# Design review: a minibinder for UPF0178 protein 1650

The starting design was a 92-residue minibinder, modelled with one helix and one strand lying against UPF0178 protein 1650 from Syntrophomonadaceae. All structures and binding outcomes here are predictions, with no experimental measurements behind them.

Target sequence: MKIIVDADACPVKGIIEEMAAGAGLELIMVSNYHHMIRSNYARVVIVDGSSQSADITIANLTQKGDIIVTQDYGLAALVLAKNAHCIHPQGQIYSLDNIDGLLSQRYVHQKARQAGKRITNPRKRQAQDDIRFKKNLGRLMVEANNN

Starting binder: HSPSMKVLLEPTFILPGGSLKVVSNVTLEELKKILIEKAKELAEFMEENYDDDKAMQKKIKEFFLEMKKIGKEMGVPDLRIQLALEFKDENQ

Predicted complex (target, then binder):
């Protein structure tokens, strides 16, 4: 079991590194060539600037029981179909039960923007998001290890 | 002198479900040879410039853009590459 991070826009890389190292888990960070990531612990995989390349790379690396960190609902759906676990950097755990609703909500917001309607922007990241993420990642790590 | 730092690069093509059906095996082998040669040059640059993150990031970007250009010239305009990167201190 390993942790794979969609790292280009991940604000919790430091938390993930600390938790993975503390548990002795393999950690892979996938990023595009616009942003070089240095890590003393993680294996870094660099891809071209296409978001499709990051998704394909993460999907190819994903095995049953792995934990994927991403804010991309499409990638989340794909790795969940491979029987992996998936968590948002704000701490939300994705499941097959909730992913369809999340994708539908994203579509509705996109349609509203195209029609010129105002919608509420997502709130900025706060310190309690880090606490929630750490708690829920820790829960996934225990759950995955019990398999 | 800085401690010696070894750079391990593992370049591979990103292949979504066998999309290379329209590309000859000869072309793929030629691209692979070029990829390996360019990755070796990149690794040497990174080892010599380890303390210069801006220079390394620029060189990595140039590597990806150059490989995309070569792929386009050889009839593979959607060439995609991943580059696994590891820094090793030779004293560890």
């Amino acid at each position: 079991m390993k942790i794979i991070v969609d790292a280009d826009a991940c604000p919790v890389k430091g938390i993930i590194e600390e938790m993975a190292a503390g548990a002795g888990l393999e950690l892979i960070m996938v990023s595009n060539y616009h942003h070089m990531i240095r890590s003393n612990y993680a294996r870094v995989v660099i891809v071209d600037g296409s978001s499709q390349s990051a998704d394909i790379t993460i999907a190819n690396l994903t095995q049953k029981g792995d934990i994927i960190v991403t804010q991309d609902y499409g990638l989340a759906a794909l790795v969940l179909a491979k029987n992996a676990h998936c968590i948002h950097p704000q701490g939300q755990i994705y499941s097959l039960d909730n992913i369809d609703g999340l994708l539908s909500q994203r579509y509705v917001h996109q349609k509203a923007r195209q029609a010129g309607k105002r919608i509420t922007n997502p709130r900025k990241r706060q310190a309690q998001d880090d606490i929630r993420f750490k708690k829920n990642l820790g829960r996934l790590m225990v759950e995955a290890n019990n398999n | 002198h800085s401690p010696s730092m070894k750079v391990l690069l593992e370049p591979t093509f990103i292949l979504p479900g066998g999309s290379l059906k329209v590309v000859s095996n000869v072309t793929l082998e030629e691209l692979k040879k070029i990829l390996i040669e360019k990755a070796k040059e990149l690794a040497e640059f990174m080892e010599e410039n380890y303390d210069d993150d801006k220079a390394m990031q620029k060189k990595i970007k140039e590597f990806f853009l150059e490989m995309k250009k070569i792929g386009k010239e050889m009839g593979v305009p959607d060439l995609r590459i991943q580059l696994a990167l590891e820094f090793k201190d030779e004293n560890q």

The binder's third strand paired with a target strand, L83 and L85 making backbone hydrogen bonds to target I46 and V44. Nearby, binder Q82 lay against target V45 and hydrogen-bonded to target T57. Binder R80 hydrogen-bonded to target S53, and binder loop residues I14 and P16 rested on target I56.

Along the binder's second helix, F64 covered target Y33, I46, V47 and D48, while M56, Q57, I60 and K61 lined the target loop carrying Y33, H34 and M36. Target R38 formed a salt bridge with binder D53 and a hydrogen bond with the backbone of binder Y50.

Each mutant was made from, and compared with, the best design so far, called the incumbent. Swaps always name binder residues.

## Y50V/I81A

Y50V/I81A was predicted to weaken binding. Valine lost both the packing and the backbone hydrogen bond that the loop tyrosine had made with target R38, and alanine gave up a light touch on target I46, V47 and D48. The binder also sat differently, and either swap could have been responsible.

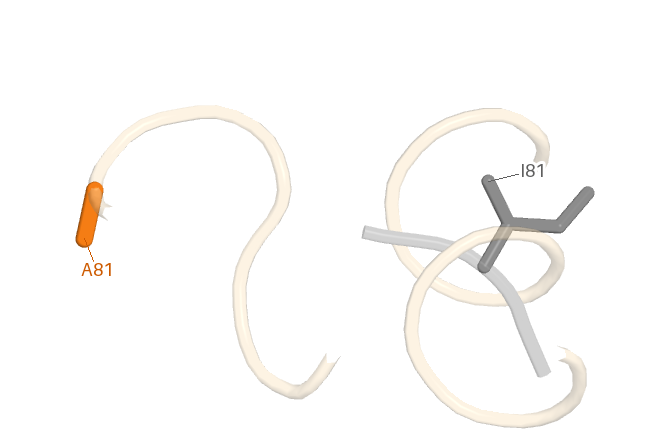
I81A, with the old binder laid onto the new pose; close-ups show the old side chain in gray, the new in orange and target residues in blue, though none is near enough here. The close-ups each come from a single predicted structure, whose polar contacts are dashed; the text follows the consensus of the predictions, so the two can differ.

## M56Q

M56Q was predicted to be harmless but no improvement, so the starting design stayed. Glutamine kept this helix position against target M36 and added a hydrogen bond to target R38. Binder R80 and F87 also gained contacts, with target S50 and R38 respectively, to no evident benefit.

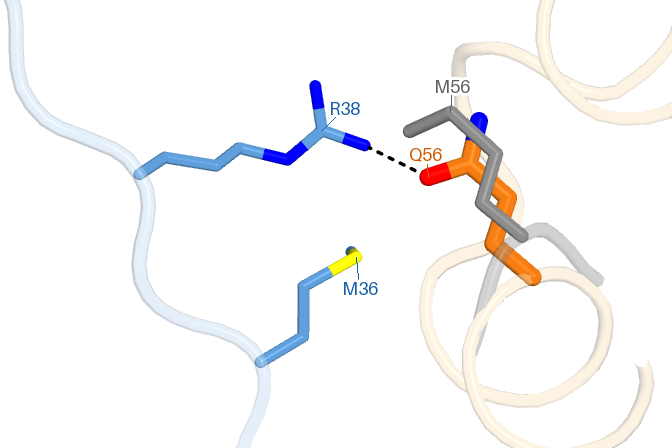
M56Q beside target M36 and R38.

## Y50L/L83F

The Y50L/L83F mutant was predicted to bind far worse. Y50 had held target R38 and L83 had paired with target I46, but the mutant could not be placed reliably, so its contacts are unknown. A ring may have been too bulky for the paired strand, although the loop swap could also have contributed.

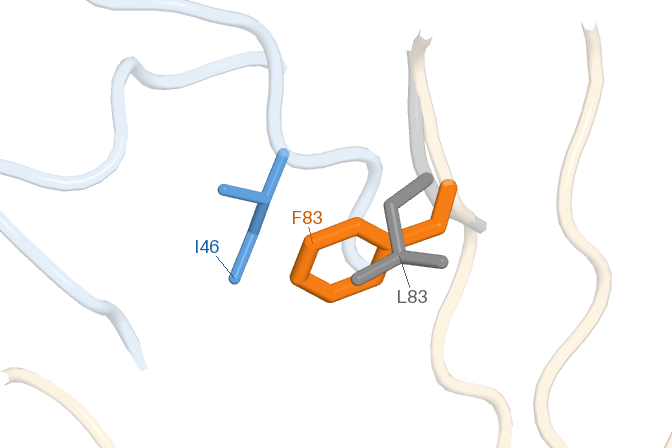
L83F beside target I46.

## A84T

A84T was predicted to strengthen binding, and this mutant became the incumbent. Alanine, on the third strand, had only grazed target R43, V44 and V45, whereas threonine settled against R43 and V45. Its branched side chain suits a strand and probably filled the space between them better. Elsewhere, binder L65 met target Y33, and binder Q82 left target V45.

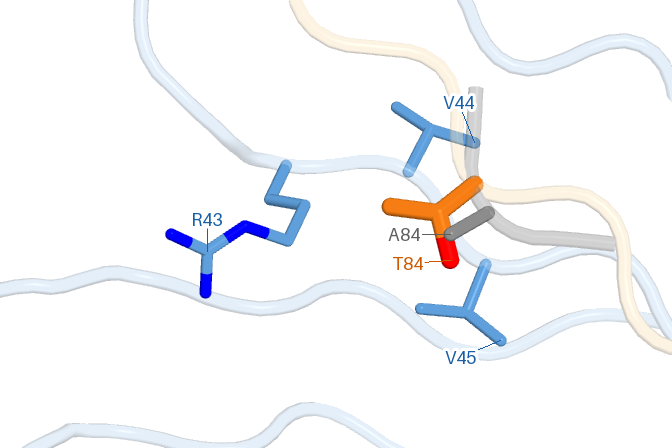
A84T opposite target R43, V44 and V45.

## K61D/L85V

Together, K61D/L85V were predicted to be very harmful. Aspartate still lay against target Y33, and valine kept the backbone bond to target V44. Binder L65 lost target Y33, but Q57 and I81 of the binder gained hydrogen bonds to the target backbone. These contacts do not explain so large a loss or single out either swap.

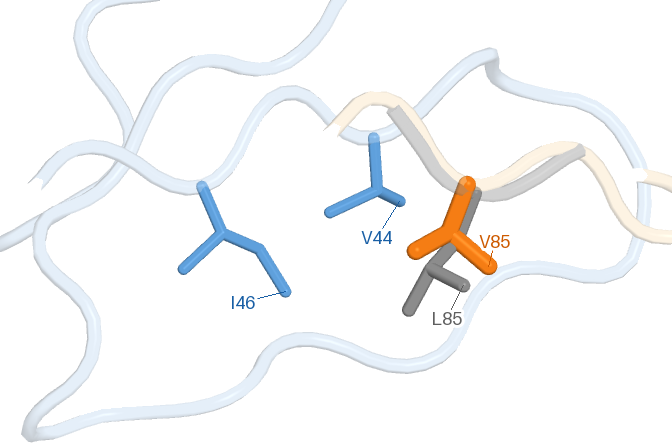
L85V with target V44 and I46.

## K88D

Binding was predicted to weaken with K88D. Both residues only brushed target N40 from the loop after the third strand. The charge reversal may have mattered, but no altered contact showed how.

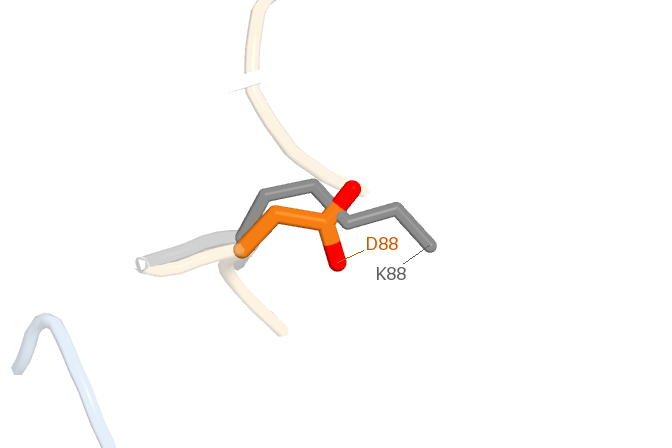
K88D, with no target residue close enough to draw.

## M56W

M56W was predicted to leave binding about the same and was not kept. In the incumbent, methionine made only glancing contact with target M36, while tryptophan leaned on both M36 and R38. Binder Q82 regained target V45, but binder T84 lost it and binder L65 left target Y33, so gains and losses may have cancelled.

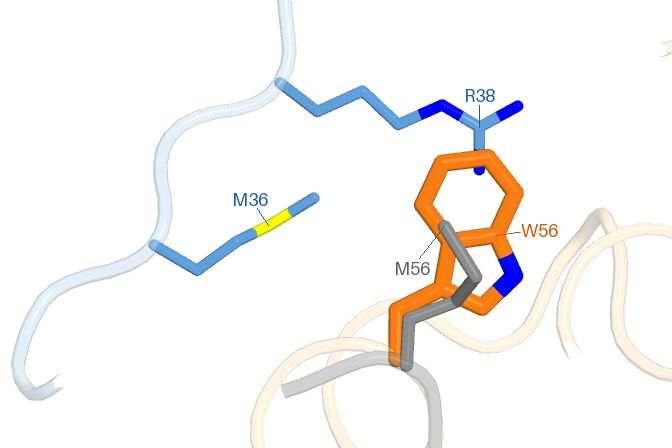
M56W with target M36 and R38.

## F64E

F64E was predicted to weaken binding sharply. Phenylalanine had spanned target Y33, I46, V47 and D48, whereas glutamate held only Y33, albeit with a hydrogen bond. The pose shifted, and binder I60 came off target I46. A carboxylate was probably a poor match for a largely hydrophobic patch bordered by the acidic target D48.

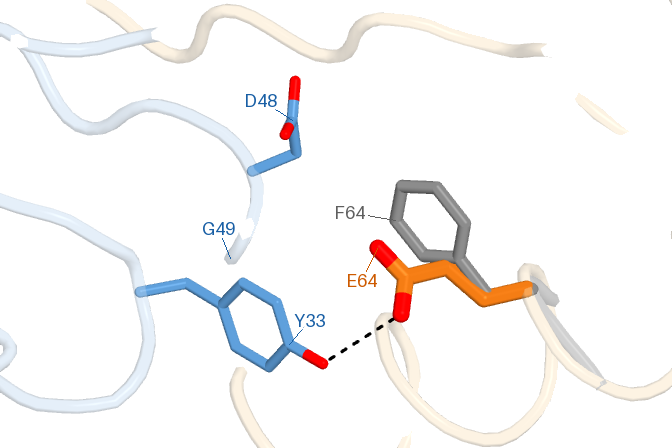
F64E near target Y33, D48 and G49, with the old binder laid onto the new pose.

## Q82E

The Q82E mutant was predicted to bind better and became the incumbent, carrying A84T with it. Glutamate kept this strand position's hydrogen bond to target T57 and also pressed against that residue. Binder L85 gained contact with target I46, while binder L65 lost target Y33. Glutamate has nearly the shape of glutamine, and its charge may have made it a better acceptor for the threonine hydroxyl.

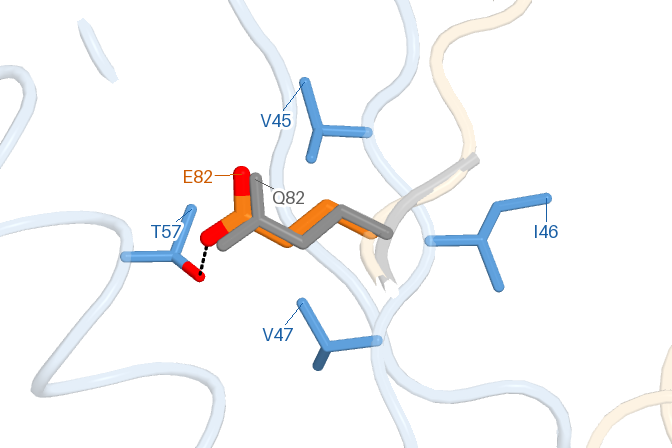
Q82E among target V45, I46, V47 and T57.

## V22N

V22N was predicted to be very harmful. Neither residue, on the binder's second strand, made lasting contact with the target. Even so, binder E82 traded its packing against target T57 for V45, and binder L85 lost target I46. Asparagine is polar and less suited to a strand than valine, so it may have unsettled the binder's own fold.

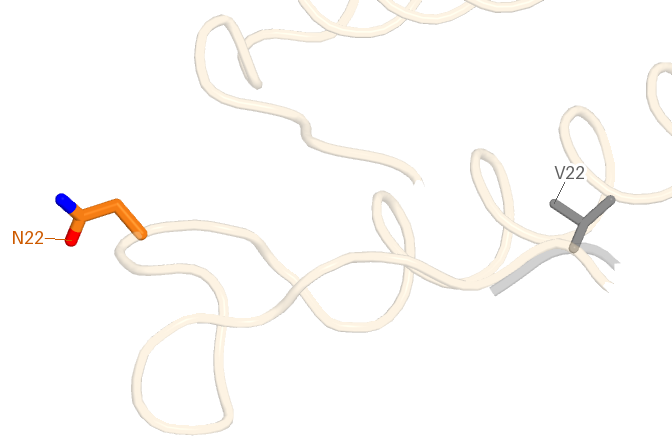
V22N, with the old binder laid onto the new pose and no target residue in range.

## I14S/F87W

The paired swaps I14S/F87W were predicted to be helpful, and both joined A84T/Q82E in the incumbent. Loop residue I14 no longer had a persistent target contact by this stage, and serine made none. On the third strand, phenylalanine had skimmed target R38 through Y41, while tryptophan skimmed only R38 and S39. Binder Q57 also lost its packing against target H34. The contacts do not account for the gain, and neither swap can be credited alone.

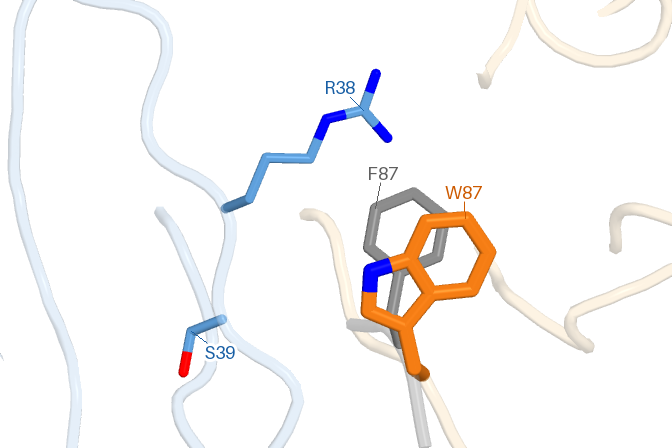
F87W near target R38 and S39.

## M56Q/I81V

With M56Q/I81V, the design was predicted to bind worse. Glutamine loosened the contact with target M36, and valine remained as marginal to the target strand as isoleucine had been. Binder W87 gained target R38, but binder Y50 lost its bond to that arginine and binder D53 left target M36. The earlier neutral result for M56Q casts suspicion on I81V, though the incumbent had since changed.

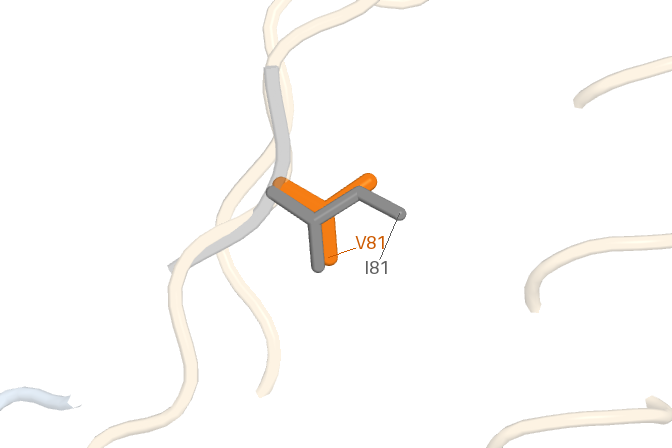
I81V, with no target residue near enough to show.

## E82H

A large weakening of binding was predicted for E82H. Glutamate had lain against target V45 and T57, hydrogen-bonding to the latter. Histidine touched target V47 and T57 without that bond, and binder R80 and T84 lost target I56 and V45 respectively. The ring probably could not reproduce the geometry that both glutamine and glutamate had offered.

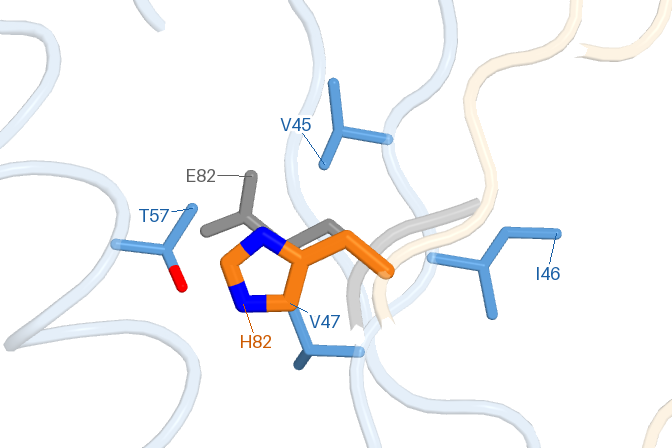
E82H among target V45, I46, V47 and T57.

## M5K

M5K was predicted to be harmful. This loop position near the binder's N-terminus had no regular partner on the target before or after, which leaves the loss unexplained.

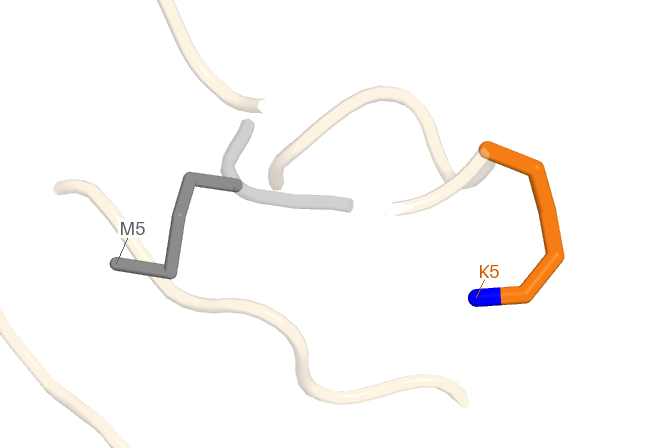
M5K, with the old binder laid onto the new pose and no target residue nearby.

## L83I

L83I was predicted to weaken binding. The backbone bond to target I46 survived, but the neighbouring binder T84 came away from target V45. Moving the side-chain branch closer to the backbone may have disturbed the fit of the paired strands.

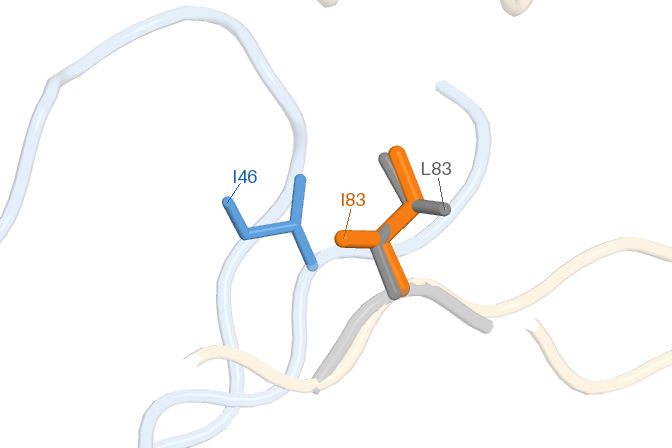
L83I next to target I46.

## F64E in the later incumbent

Repeated in this background, F64E was again predicted to weaken binding greatly. Glutamate kept only target Y33 from the patch that phenylalanine had covered, and the binder moved. Binder I60 left target I46, binder R80 left target I56, and binder E82 lost its bond to target T57. The swaps adopted in between apparently could not compensate for the missing ring.

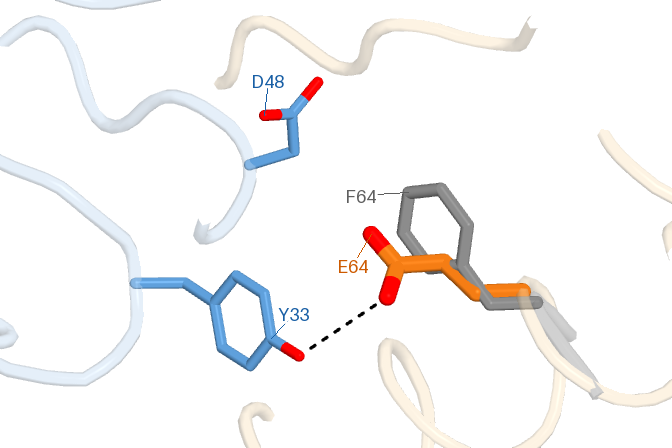
F64E near target Y33 and D48, with the old binder laid onto the new pose.

## K61W

The K61W mutant was predicted to bind worse. Tryptophan rested against target Y33 from the second helix, as lysine had. The larger side chain found no new partner, and the contacts give no clear reason for the decline.

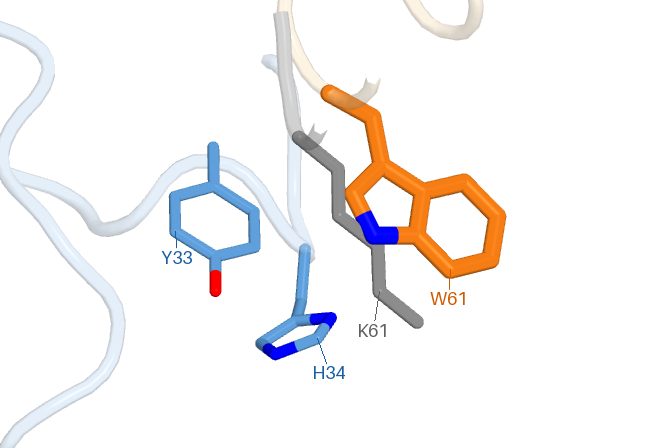
K61W beside target Y33 and H34.

## L83W

L83W was predicted to be severely harmful. Leucine had paired through its backbone with target I46, but with tryptophan no dependable arrangement of the complex emerged. Alongside Y50L/L83F and the smaller loss with L83I, this suggests a position sensitive to shape, with little room for rings.

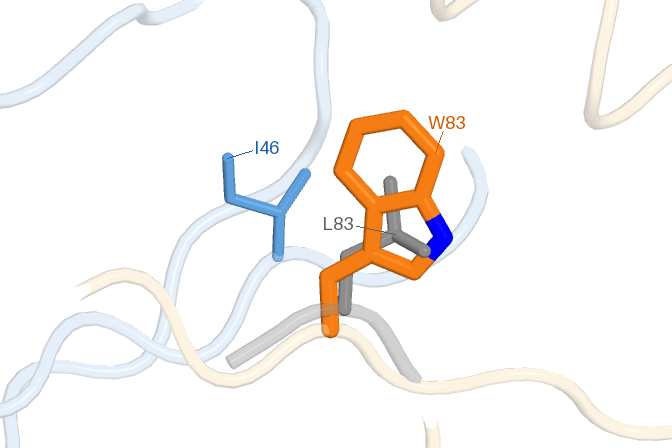
L83W next to target I46.

## F64W

Much weaker binding was predicted for F64W. Tryptophan covered target Y33, I46, V47 and D48, just as phenylalanine had. Binder K68 even gained a salt bridge to target D48, and binder W87 met target R38, so the contacts do not explain the loss. Taken with F64E, it suggests that the patch preferred phenylalanine's size as well as its nonpolar character.

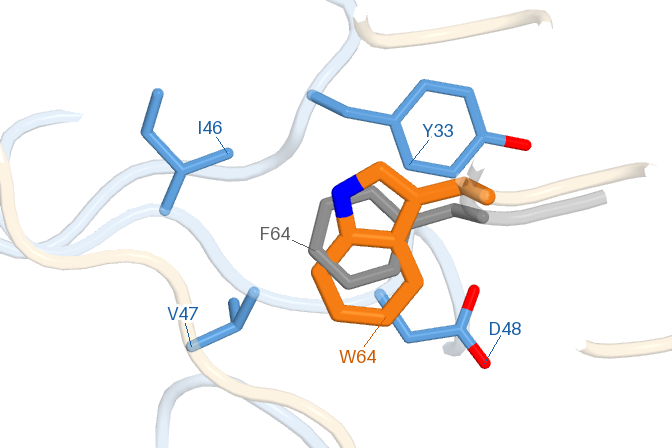
F64W against target Y33, I46, V47 and D48.

## The final design

The best design carried I14S/Q82E/A84T/F87W. It was predicted to bind far better than the starting design, and its interface was modelled with confidence.

Final binder: HSPSMKVLLEPTFSLPGGSLKVVSNVTLEELKKILIEKAKELAEFMEENYDDDKAMQKKIKEFFLEMKKIGKEMGVPDLRIELTLEWKDENQ

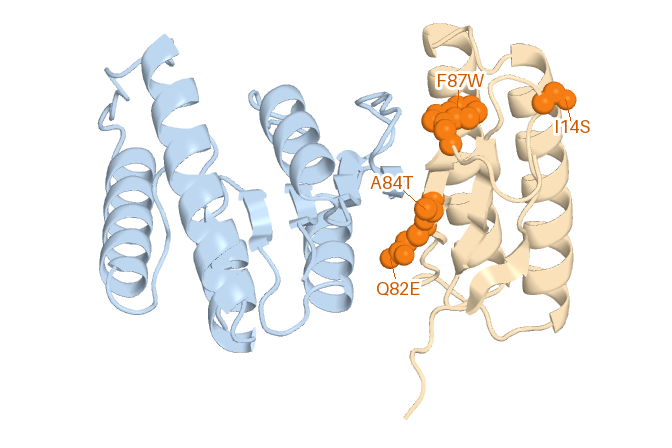
The final complex, with the target in pale blue, the binder in pale orange and the side chains changed by I14S/Q82E/A84T/F87W as orange spheres.

## What this target wants from a binder

The predictions favored a binder strand paired with target V44 and I46. On that strand, they preferred glutamate at 82 to hydrogen-bond with target T57, leucine at 83, and threonine at 84 against target R43 and V45. Binder S14 and W87 were favored as a pair, for reasons that remained unclear.

On the binder's helix, the predictions favored phenylalanine at 64, over the patch around target Y33 and I46, and lysine over tryptophan at 61. Position 56 was more tolerant, accepting glutamine or tryptophan as single swaps. Binder Y50 and D53 still held target R38 in the final model, though neither was tested alone.

The swaps predicted to be worth avoiding were rings or isoleucine at binder position 83, histidine at 82, and glutamate or tryptophan at 64. V22N, M5K and K88D were also disfavored despite little or no target contact, and added contacts alone were no assurance of better predicted binding.